# Changes to an antibody Fv against a Streptomyces DUF2690 protein

The target, a DUF2690 domain-containing protein from Streptomyces: MAVHRLPRLLAGTLAVLALGVTAPAEASTQAAAAPACKGASCNGKNPNTTGCDKDAVTPAGAVARSAGGGPAVQMRYSKKCNAVWARFESAANSSWRGKLEIKNGKPYVFHASPNYPAYTKMVNAGLATRPCVEHYDGAGGSWACTEKWY

The starting Fv: VH: QVQLQQSGPRLVRPSQTLSLTCAISGDSVSTEGAKWSWIRQSPSRGLEWLGRTDLNGKWKNDYAVSVKSRITVNPDTSRNQFTLQLNSVTPEDTALYYCARGPLDKSEKLKFKLYWGQGTLVTVSS VL: QSALTQPASVSGSPGQSITISCTGTSSDDIDINLASWYQQHPDKAPKVLLYEVSSRPSGVSSRFSGSKSGNTASLTISGLQAEDQADYHCSSYAVDNIQVFGGGTKLTVL

The two are predicted to dock like this:
């Protein structure tokens, strides 16, 4: 099966002109801020503190839902950082759990938060991953994952 | 009033398959989100969760790592029961086996109670 | 051995409070926030006392309370009574929704 996604070689790099710096006239061209991490160097890092969430999108179909309803877990992708993570679409009761399943790897499991859409740390987008969700009812849960790996 | 009635052998020889049945009344094995589990207990290892089946859009199974290669838990919708099969048993599988149903709907918090079968003491011995 | 460690036994006198610990040892996937506690009297199936660390089902005495600190969940029984003499089991969940039980604690009421 597809163990990997197509490499994202088309990073949209923007050279940022260094405007607003009152330093000397010598070309204060500032390149666009380099990502704090890219690919494997994002493994285990927070998408918010790294800024990778700024360009995040949810790939088509990368949303897990439980058959009985409730909040969904989406897989987020940053092209700039070449990284993915899982995120609840909404705040939800902490009895809901999500995970980012990593093919041949240890998943990131996390609880929903009633105060904000909770999310996981990142992994390299080159790894096959998928989102999953469950409702824990005191005697366990039941993972509902997307059929597709991304 | 969920009730769980167990049946199956009390003596199984090493290398054979242990098969137990849990008949359900007061609920359906196909109830969406209901969790149907097997748990065993021995003096040396205490309580061990073995595995579960549940319907969450489609039938799902989760198994304890220690038995995952040998265990199957199957629903039987026509007889309203679920079964345990544990292959290649050894004397270490001697235990009191329980089937269990997870708590009723989480919207009915007053009914948060695990429902257990009566228990079946299974001895694995030649 | 077990991914959840409990003391083998504890004892207390009527009226005292006792605490039973349950610590995740080497499992990096045990979610202590899902810890549950069960009471088991001889020849009976276990009964849920607490779930999700500190939540008490209807019908369970408020003398049973739970807490967590780090990777340890704790059951406290206040106002100890003779009927509290039983085995106490903790459990939680590992990766892929696998349930794990501690080894159990025998409580003796002196």
């Amino acid at each position: 099966m597809a163990v990997h996604r197509l490499p994202r070689l088309l990073a949209g790099t923007l050279a940022v002109l260094a405007l607003g710096v009152t330093a000397p006239a010598e070309a204060s061209t500032q390149a666009a801020a380099a990502p704090a991490c890219k690919g494997a160097s994002c493994n285990g890092k927070n998408p918010n503190t790294t800024g990778c969430d700024k360009d995040a999108v949810t790939p088509a179909g990368a949303v897990a839902r439980s058959a009985g309803g409730g909040p969904a877990v989406q897989m987020r992708y940053s092209k700039k950082c070449n990284a993915v993570w899982a995120r609840f679409e909404s705040a939800a009761n902490s009895s809901w759990r999500g995970k980012l399943e990593i093919k041949n790897g240890k998943p990131y499991v996390f609880h929903a938060s009633p105060n904000y859409p909770a999310y996981t740390k990142m992994v390299n987008a080159g790894l096959a991953t998928r989102p999953c969700v469950e409702h824990y009812d005191g005697a366990g849960g039941s993972w509902a994952c997307t059929e597709k790996w991304y | 009033q969920v009730q769980l009635q167990q049946s199956g052998p009390r003596l199984v020889r090493p290398s054979q398959t242990l098969s137990l049945t849990c008949a359900i009344s007061g609920d359906s094995v196909s109830t969406e989100g209901a969790k149907w589990s097997w748990i065993r207990q021995s003096p040396s290892r205490g309580l061990e969760w073995l595995g579960r089946t549940d319907l969450n859009g489609k039938w799902k199974n989760d198994y304890a790592v220690s038995v995952k290669s040998r265990i199957t838990v199957n629903p039987d919708t026509s007889r309203n029961q679920f079964t345990l099969q544990l292959n290649s048993v050894t004397p270490e599988d001697t235990a009191l086996y329980y089937c269990a149903r997870g708590p009723l709907d989480k919207s009915e918090k007053l009914k948060f109670k695990l429902y257990w079968g009566q228990g079946t003491l299974v001895t694995v011995s030649s | 051995q077990s991914a959840l460690t409990q003391p083998a036994s504890v004892s207390g006198s009527p009226g005292q409070s006792i605490t039973i610990s349950c610590t995740g040892t080497s499992s990096d996937d045990i979610d202590i926030n899902l810890a549950s506690w069960y009471q088991q009297h001889p020849d009976k199936a276990p009964k849920v006392l607490l779930y999700e660390v500190s939540s008490r089902p209807s019908g369970v005495s408020s003398r049973f309370s739970g807490s967590k600190s780090g990777n340890t969940a704790s059951l406290t029984i206040s106002g100890l009574q003779a009927e509290d003499q039983a085995d106490y089991h903790c459990s939680s969940y590992a990766v892929d929704n696998i349930q794990v039980f501690g080894g159990g604690t025998k409580l003796t009421v002196l």

The site centers on a glycine-rich target loop, Y136 to W143, and on strands carrying target R97, V109 and H111. The heavy chain mainly meets the loop, while the light chain spans loop and strands. Numbering is sequential along each chain and follows no antibody scheme. All structures and outcomes here are computed predictions, not measurements.

## Heavy-chain D54Y, light-chain Y93F

The heavy chain changes D to Y at position 54, which hydrogen-bonds to target S142. The light chain changes Y to F at position 93, which lies against target Y136, A139 and G140 and bonds to the loop backbone.

With both in the sequence, predicted affinity is higher, and this variant becomes the incumbent. Heavy-chain Y54 keeps the bond and adds packing against target S142. Light-chain F93 gives up its hydrogen bonds, but heavy-chain K35 and R52 now bond to target G140 and A139. Better packing may explain the gain, though neither change is isolated.

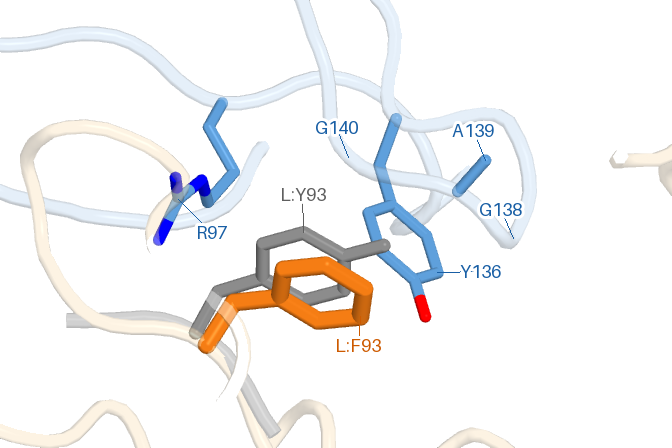
Light-chain Y93F beside target Y136 and G138 to G140, with the old side chain gray, the new one orange and target residues blue. Only one of the repeated predictions is pictured each time, with dashes for its possible hydrogen bonds; the text counts only contacts that most of the models share.

## Light-chain N33Y, L34M, F93N

The light chain takes N to Y at position 33, L to M at position 34 and F to N at position 93. The first two touch target H111, the leucine also meets target R97 and Y136, and the phenylalanine covers the loop.

Judged against the incumbent, the modelled hold is far looser. No reliable pose emerges, but losing the ring against the loop is a plausible cost.

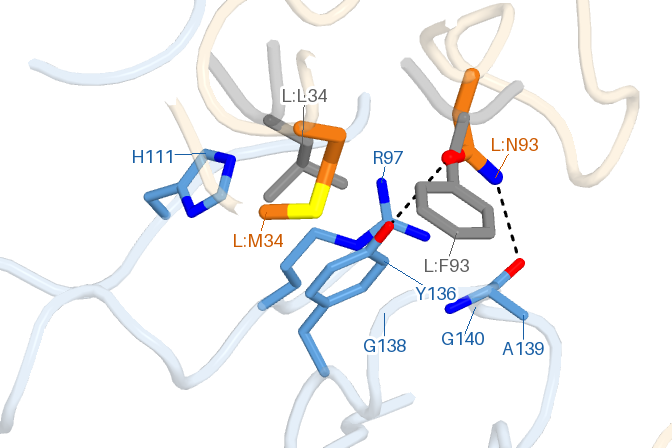
Light-chain F93N and L34M with target R97, H111, Y136 and G138 to G140.

## Heavy-chain Y54R, L114I, light-chain L34I

The heavy-chain changes are Y to R at position 54, against target S142, and L to I at position 114, which has no stable contact. Light-chain L to I at position 34 alters the residue against target R97, H111 and Y136.

Predicted affinity turns out far lower. The Fv cannot be placed with confidence, so I can only suspect disturbed packing at heavy-chain 54 or light-chain 34.

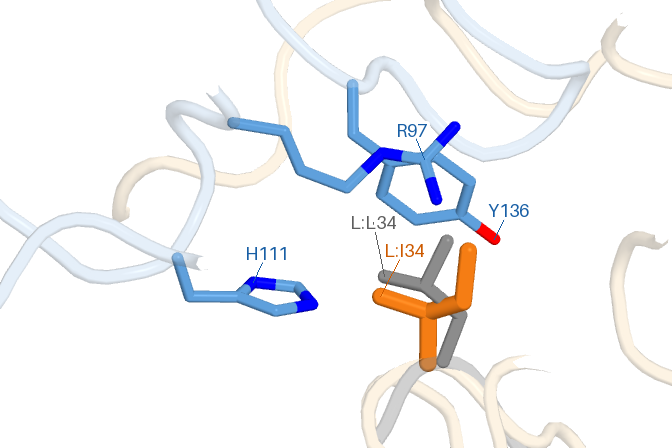
Light-chain L34I laid onto the earlier pose, with target R97, H111 and Y136.

## Heavy-chain Y54L, light-chain F93R

Heavy-chain Y to L at position 54 replaces the ring on target S142, and light-chain F to R at position 93 replaces the ring on target Y136 and G138 to G140.

This binder is predicted to underperform the incumbent badly. Its pose is uncertain, but flat rings probably suit this exposed loop better than branched or charged side chains.

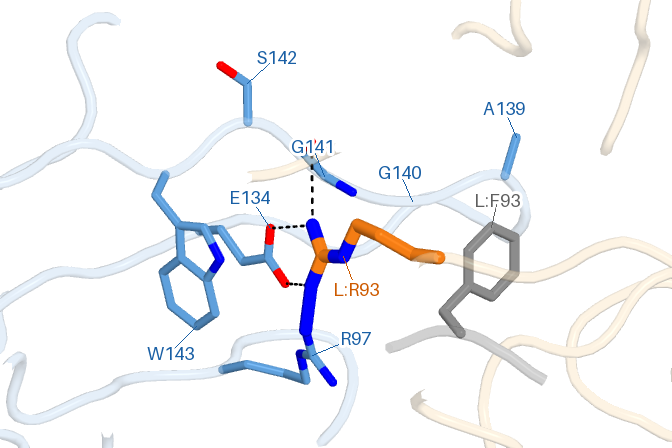
Light-chain F93R with target R97, E134 and A139 to W143.

## Light-chain S55K, A94T

The light chain changes S to K at position 55, which makes no regular contact, and A to T at position 94, which grazes target R97.

The pair seems to help predicted binding greatly, and both are carried forward. Light-chain T94 makes a backbone hydrogen bond to target R97, while light-chain K55 brushes target S95, which gains a bond from light-chain E52. These bonds may seat the light chain better, despite a lost salt bridge between its D29 and target K106.

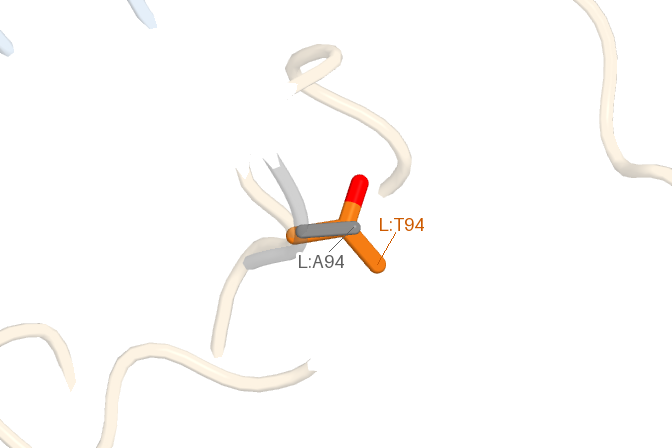
Light-chain A94T, with no target residue near enough to draw.

## Heavy-chain N56I, light-chain L34G

Heavy-chain N to I at position 56 replaces a hydrogen-bond partner of target S142. Light-chain L to G at position 34 replaces the side chain against target R97, H111 and Y136.

Once both are in, expected affinity is far lower. There is no dependable pose, though glycine presumably leaves a gap where leucine bridges strands and loop.

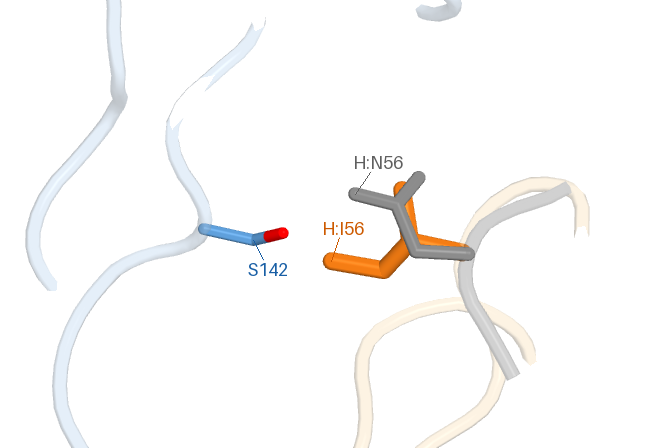
Heavy-chain N56I laid onto the earlier pose, with target S142.

## Light-chain K55Y, V95N

The light chain takes K to Y at position 55, just touching target S95, and V to N at position 95, which rests on target V109 and makes a backbone bond to target W143.

The modelled hold is far looser than the incumbent's. No pose is trustworthy, but a polar amide is probably a poor partner for hydrophobic target V109.

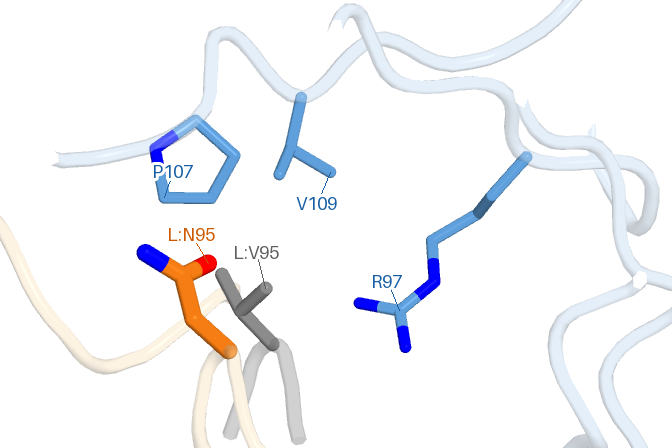
Light-chain V95N laid onto the earlier pose, with target R97, P107 and V109.

## Light-chain D28Q, E52T

The light chain changes D to Q at position 28, salt-bridged to target K106, and E to T at position 52, which bonds to target S95 and lies against target Y136.

Computed affinity turns out lower. The glutamine loses steady contact, and the threonine only skims target Y136. Light-chain D29 picks up the salt bridge, so the cost may lie in threonine's short reach, or in the lost bond from light-chain T94 to target R97.

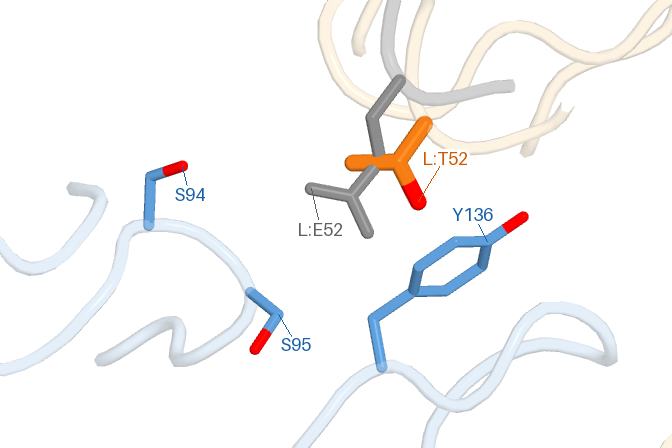
Light-chain E52T with target S94, S95 and Y136.

## Heavy-chain N56K, light-chain V95D

This variant pairs heavy-chain N to K at position 56, bonded to target S142, with light-chain V to D at position 95, against target V109 and W143.

It is predicted to fall far short of the incumbent. The pose is unresolved, although a carboxylate beside target V109 would likely be costly to desolvate.

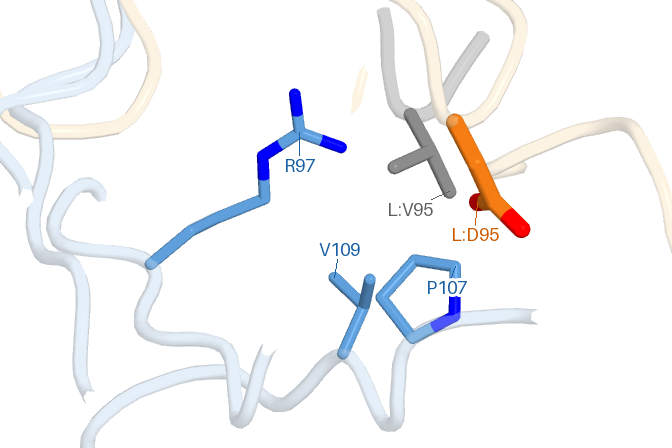
Light-chain V95D laid onto the earlier pose, with target R97, P107 and V109.

## Heavy-chain N56I, P103S, light-chain I30V

The heavy chain takes N to I at position 56, bonded to target S142, and P to S at position 103, against target G138. Light-chain I to V at position 30 involves no steady contact.

The set seems to help modelled binding greatly and gives the new incumbent. The new residues hardly touch the target, but heavy-chain K60 now bonds to target S142, and heavy-chain L104 and F112 gain packing on target D137 and A139. Some light-chain packing is lost. I infer an indirect resettling around the loop, attributable to no single change.

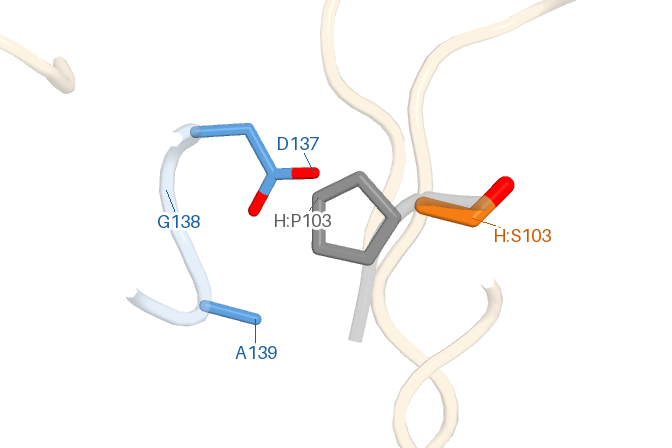
Heavy-chain P103S with target D137, G138 and A139.

## Light-chain L34M, S36G

The light chain changes L to M at position 34, against target R97 and Y136, and S to G at position 36, which grazes target G138.

With these in place, predicted affinity is about unchanged, and the incumbent stays. Methionine keeps leucine's partners and reaches target G140, while glycine makes no steady contact. A flexible hydrophobe of similar size apparently serves as well.

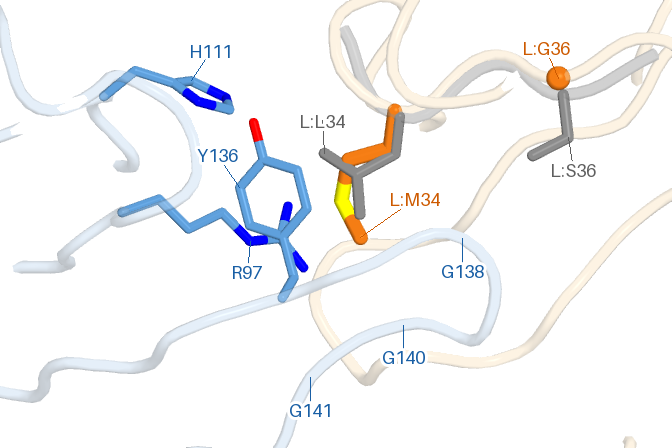
Light-chain L34M and S36G with target R97, Y136, G138 and G140.

## Heavy-chain Y54I, light-chain V95K

Heavy-chain Y to I at position 54 replaces the ring on target S142, and light-chain V to K at position 95 replaces the partner of target V109 and W143.

Against the incumbent, the computed hold is far looser. The isoleucine loses steady contact, and light-chain T94 loses its bond to target R97. The lysine keeps valine's contacts but sits near target K106, so repulsion probably compounds those losses.

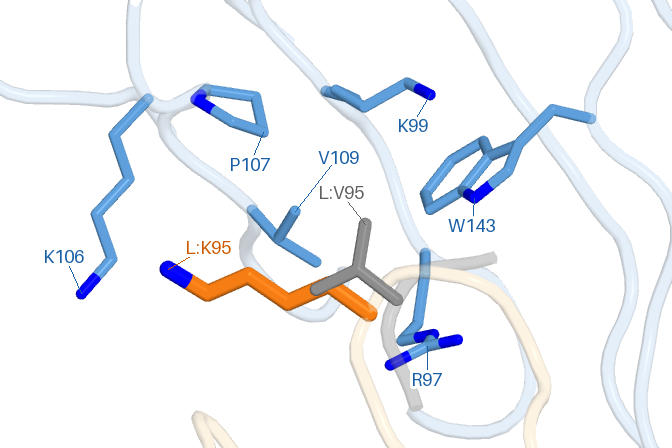
Light-chain V95K with target K99, K106, V109 and W143.

## Heavy-chain L55Y, L104Y

The heavy chain takes L to Y at position 55, which has no stable contact, and L to Y at position 104, against target D137.

Predicted affinity comes out lower. Heavy-chain Y55 remains unengaged, while heavy-chain Y104 meets target H135 and makes a backbone bond to target D137. However, heavy-chain K60 and light-chain T94 lose their hydrogen bonds, suggesting that the added bulk shifts the fit.

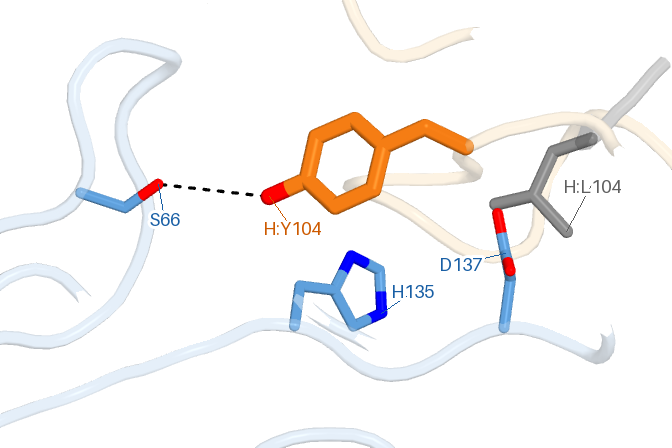
Heavy-chain L104Y with target S66, H135 and D137, the old binder laid onto the new pose.

## Heavy-chain I56N, S103G

The heavy chain changes I to N at position 56, lightly touching target A67 and S142, and S to G at position 103, grazing target D137.

This binder is predicted to perform much like the incumbent, which stays. The asparagine bonds to target S142 as heavy-chain K60 lets go, perhaps an even trade. The glycine still grazes target D137, though heavy-chain L104 loses its packing there.

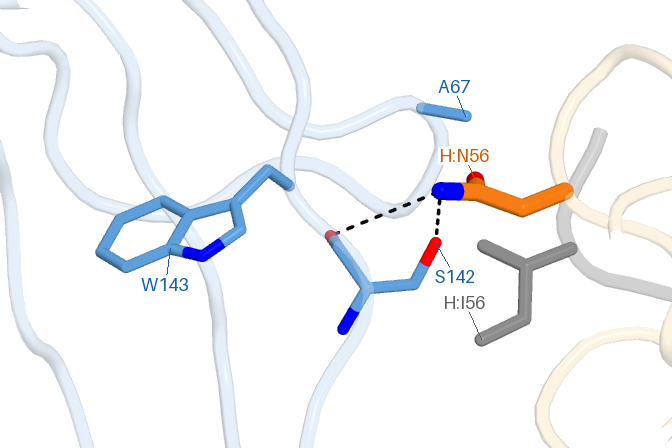
Heavy-chain I56N with target A67, S142 and W143.

## Light-chain N33G, L34G

The light chain takes N to G at position 33, hydrogen-bonded to target H111, and L to G at position 34, against target R97 and Y136.

The pair seems to hurt predicted binding severely. Of those contacts only a faint touch on target Y136 survives, and light-chain T94 loses its bond to target R97. The glycines likely remove packing and loosen their own loop.

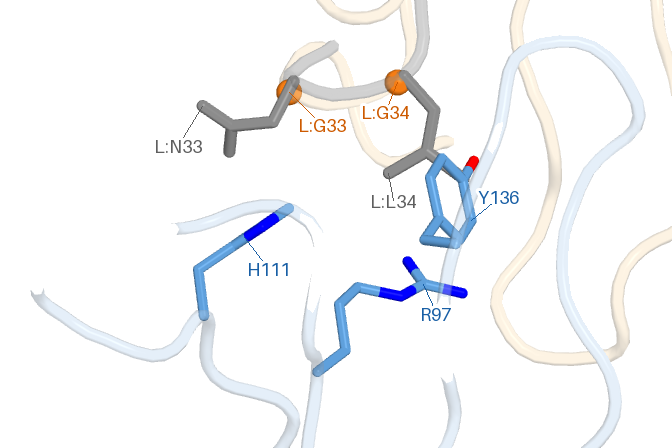
Light-chain L34G and N33G with target R97, H111 and Y136.

## Light-chain K55F, V95I, N97H

The light-chain changes are K to F at position 55, now bonded to target S95; V to I at position 95, against target V109 and W143; and N to H at position 97, bonded to target E134 and G141.

Once all are in, expected affinity is far lower. The phenylalanine and isoleucine make no steady contact, and the histidine lies along target G141 to W143 without asparagine's bonds. Heavy-chain Y54 and light-chain T94 also lose bonds, so the larger residues may displace the Fv.

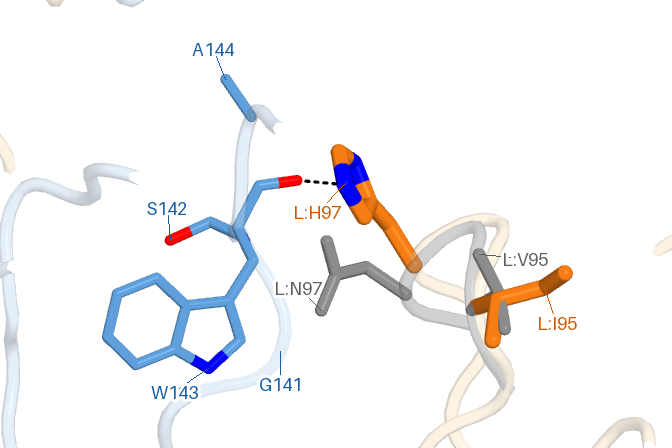
Light-chain N97H and V95I with target G141 to A144, the old binder laid onto the new pose.

## Heavy-chain I56N, G57S

The heavy chain takes I to N at position 56 and G to S at position 57. Both old residues brush target A67, and the isoleucine also brushes target S142.

The modelled hold is neither clearly firmer nor looser, so the incumbent stays. The serine only grazes target A67, and the asparagine again replaces heavy-chain K60 on target S142, apparently an equivalent arrangement.

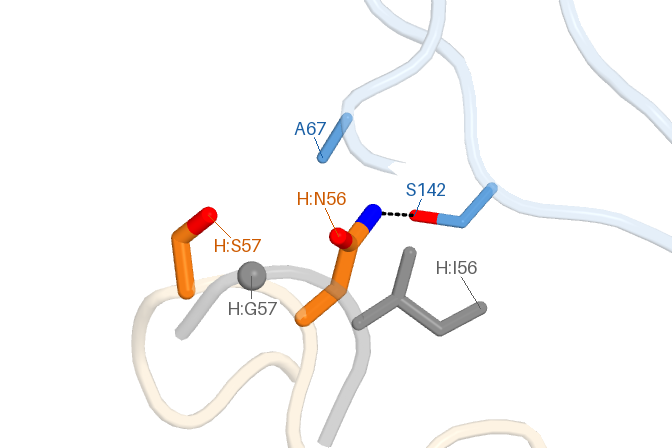
Heavy-chain I56N and G57S with target A67 and S142.

## The resulting design and what the target wants

The best design overall carries heavy-chain D54Y, N56I and P103S with light-chain I30V, S55K, Y93F and A94T. It is predicted to bind far better than the start, with a confidently modelled interface.

Its sequence: VH: QVQLQQSGPRLVRPSQTLSLTCAISGDSVSTEGAKWSWIRQSPSRGLEWLGRTYLIGKWKNDYAVSVKSRITVNPDTSRNQFTLQLNSVTPEDTALYYCARGSLDKSEKLKFKLYWGQGTLVTVSS VL: QSALTQPASVSGSPGQSITISCTGTSSDDVDINLASWYQQHPDKAPKVLLYEVSKRPSGVSSRFSGSKSGNTASLTISGLQAEDQADYHCSSFTVDNIQVFGGGTKLTVL

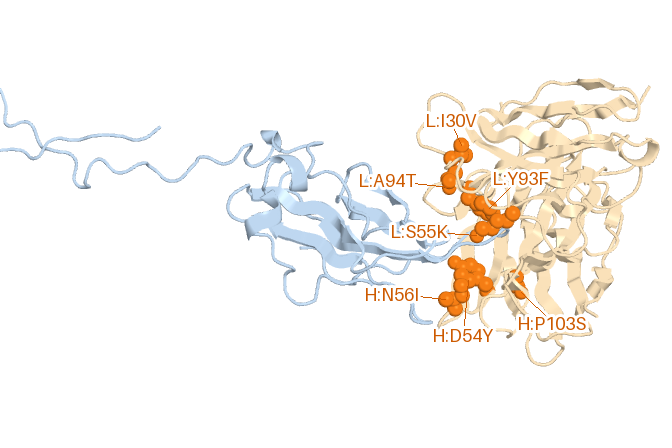
The final complex, with the target pale blue, the binder pale orange and side chains that differ from the start as orange spheres.

Around the target's glycine-rich loop, the predictions favor aromatic rings at heavy-chain 54 and light-chain 93. Heavy-chain K35 pairs with target D137 and, with heavy-chain R52 and light-chain N97, supplies hydrogen bonds to the loop backbone.

On the strands, they favor leucine or methionine at light-chain 34 and a compact valine at light-chain 95. They also favor keeping the backbone bond from light-chain T94 to target R97, whose loss repeatedly accompanies weaker predicted binding. Polar light-chain residues complete the interface: D28 and D31 pair with target K106 and R97, while light-chain N33 and E52 bond to target H111 and S95.

Heavy-chain 56, 57 and 103 allow some variation. Because the changes come in groups, the cautions are inferences: avoid glycine at light-chain 34, polar or charged residues at light-chain 95, extra bulk at heavy-chain 104, and losing the ring at heavy-chain 54 or light-chain 93.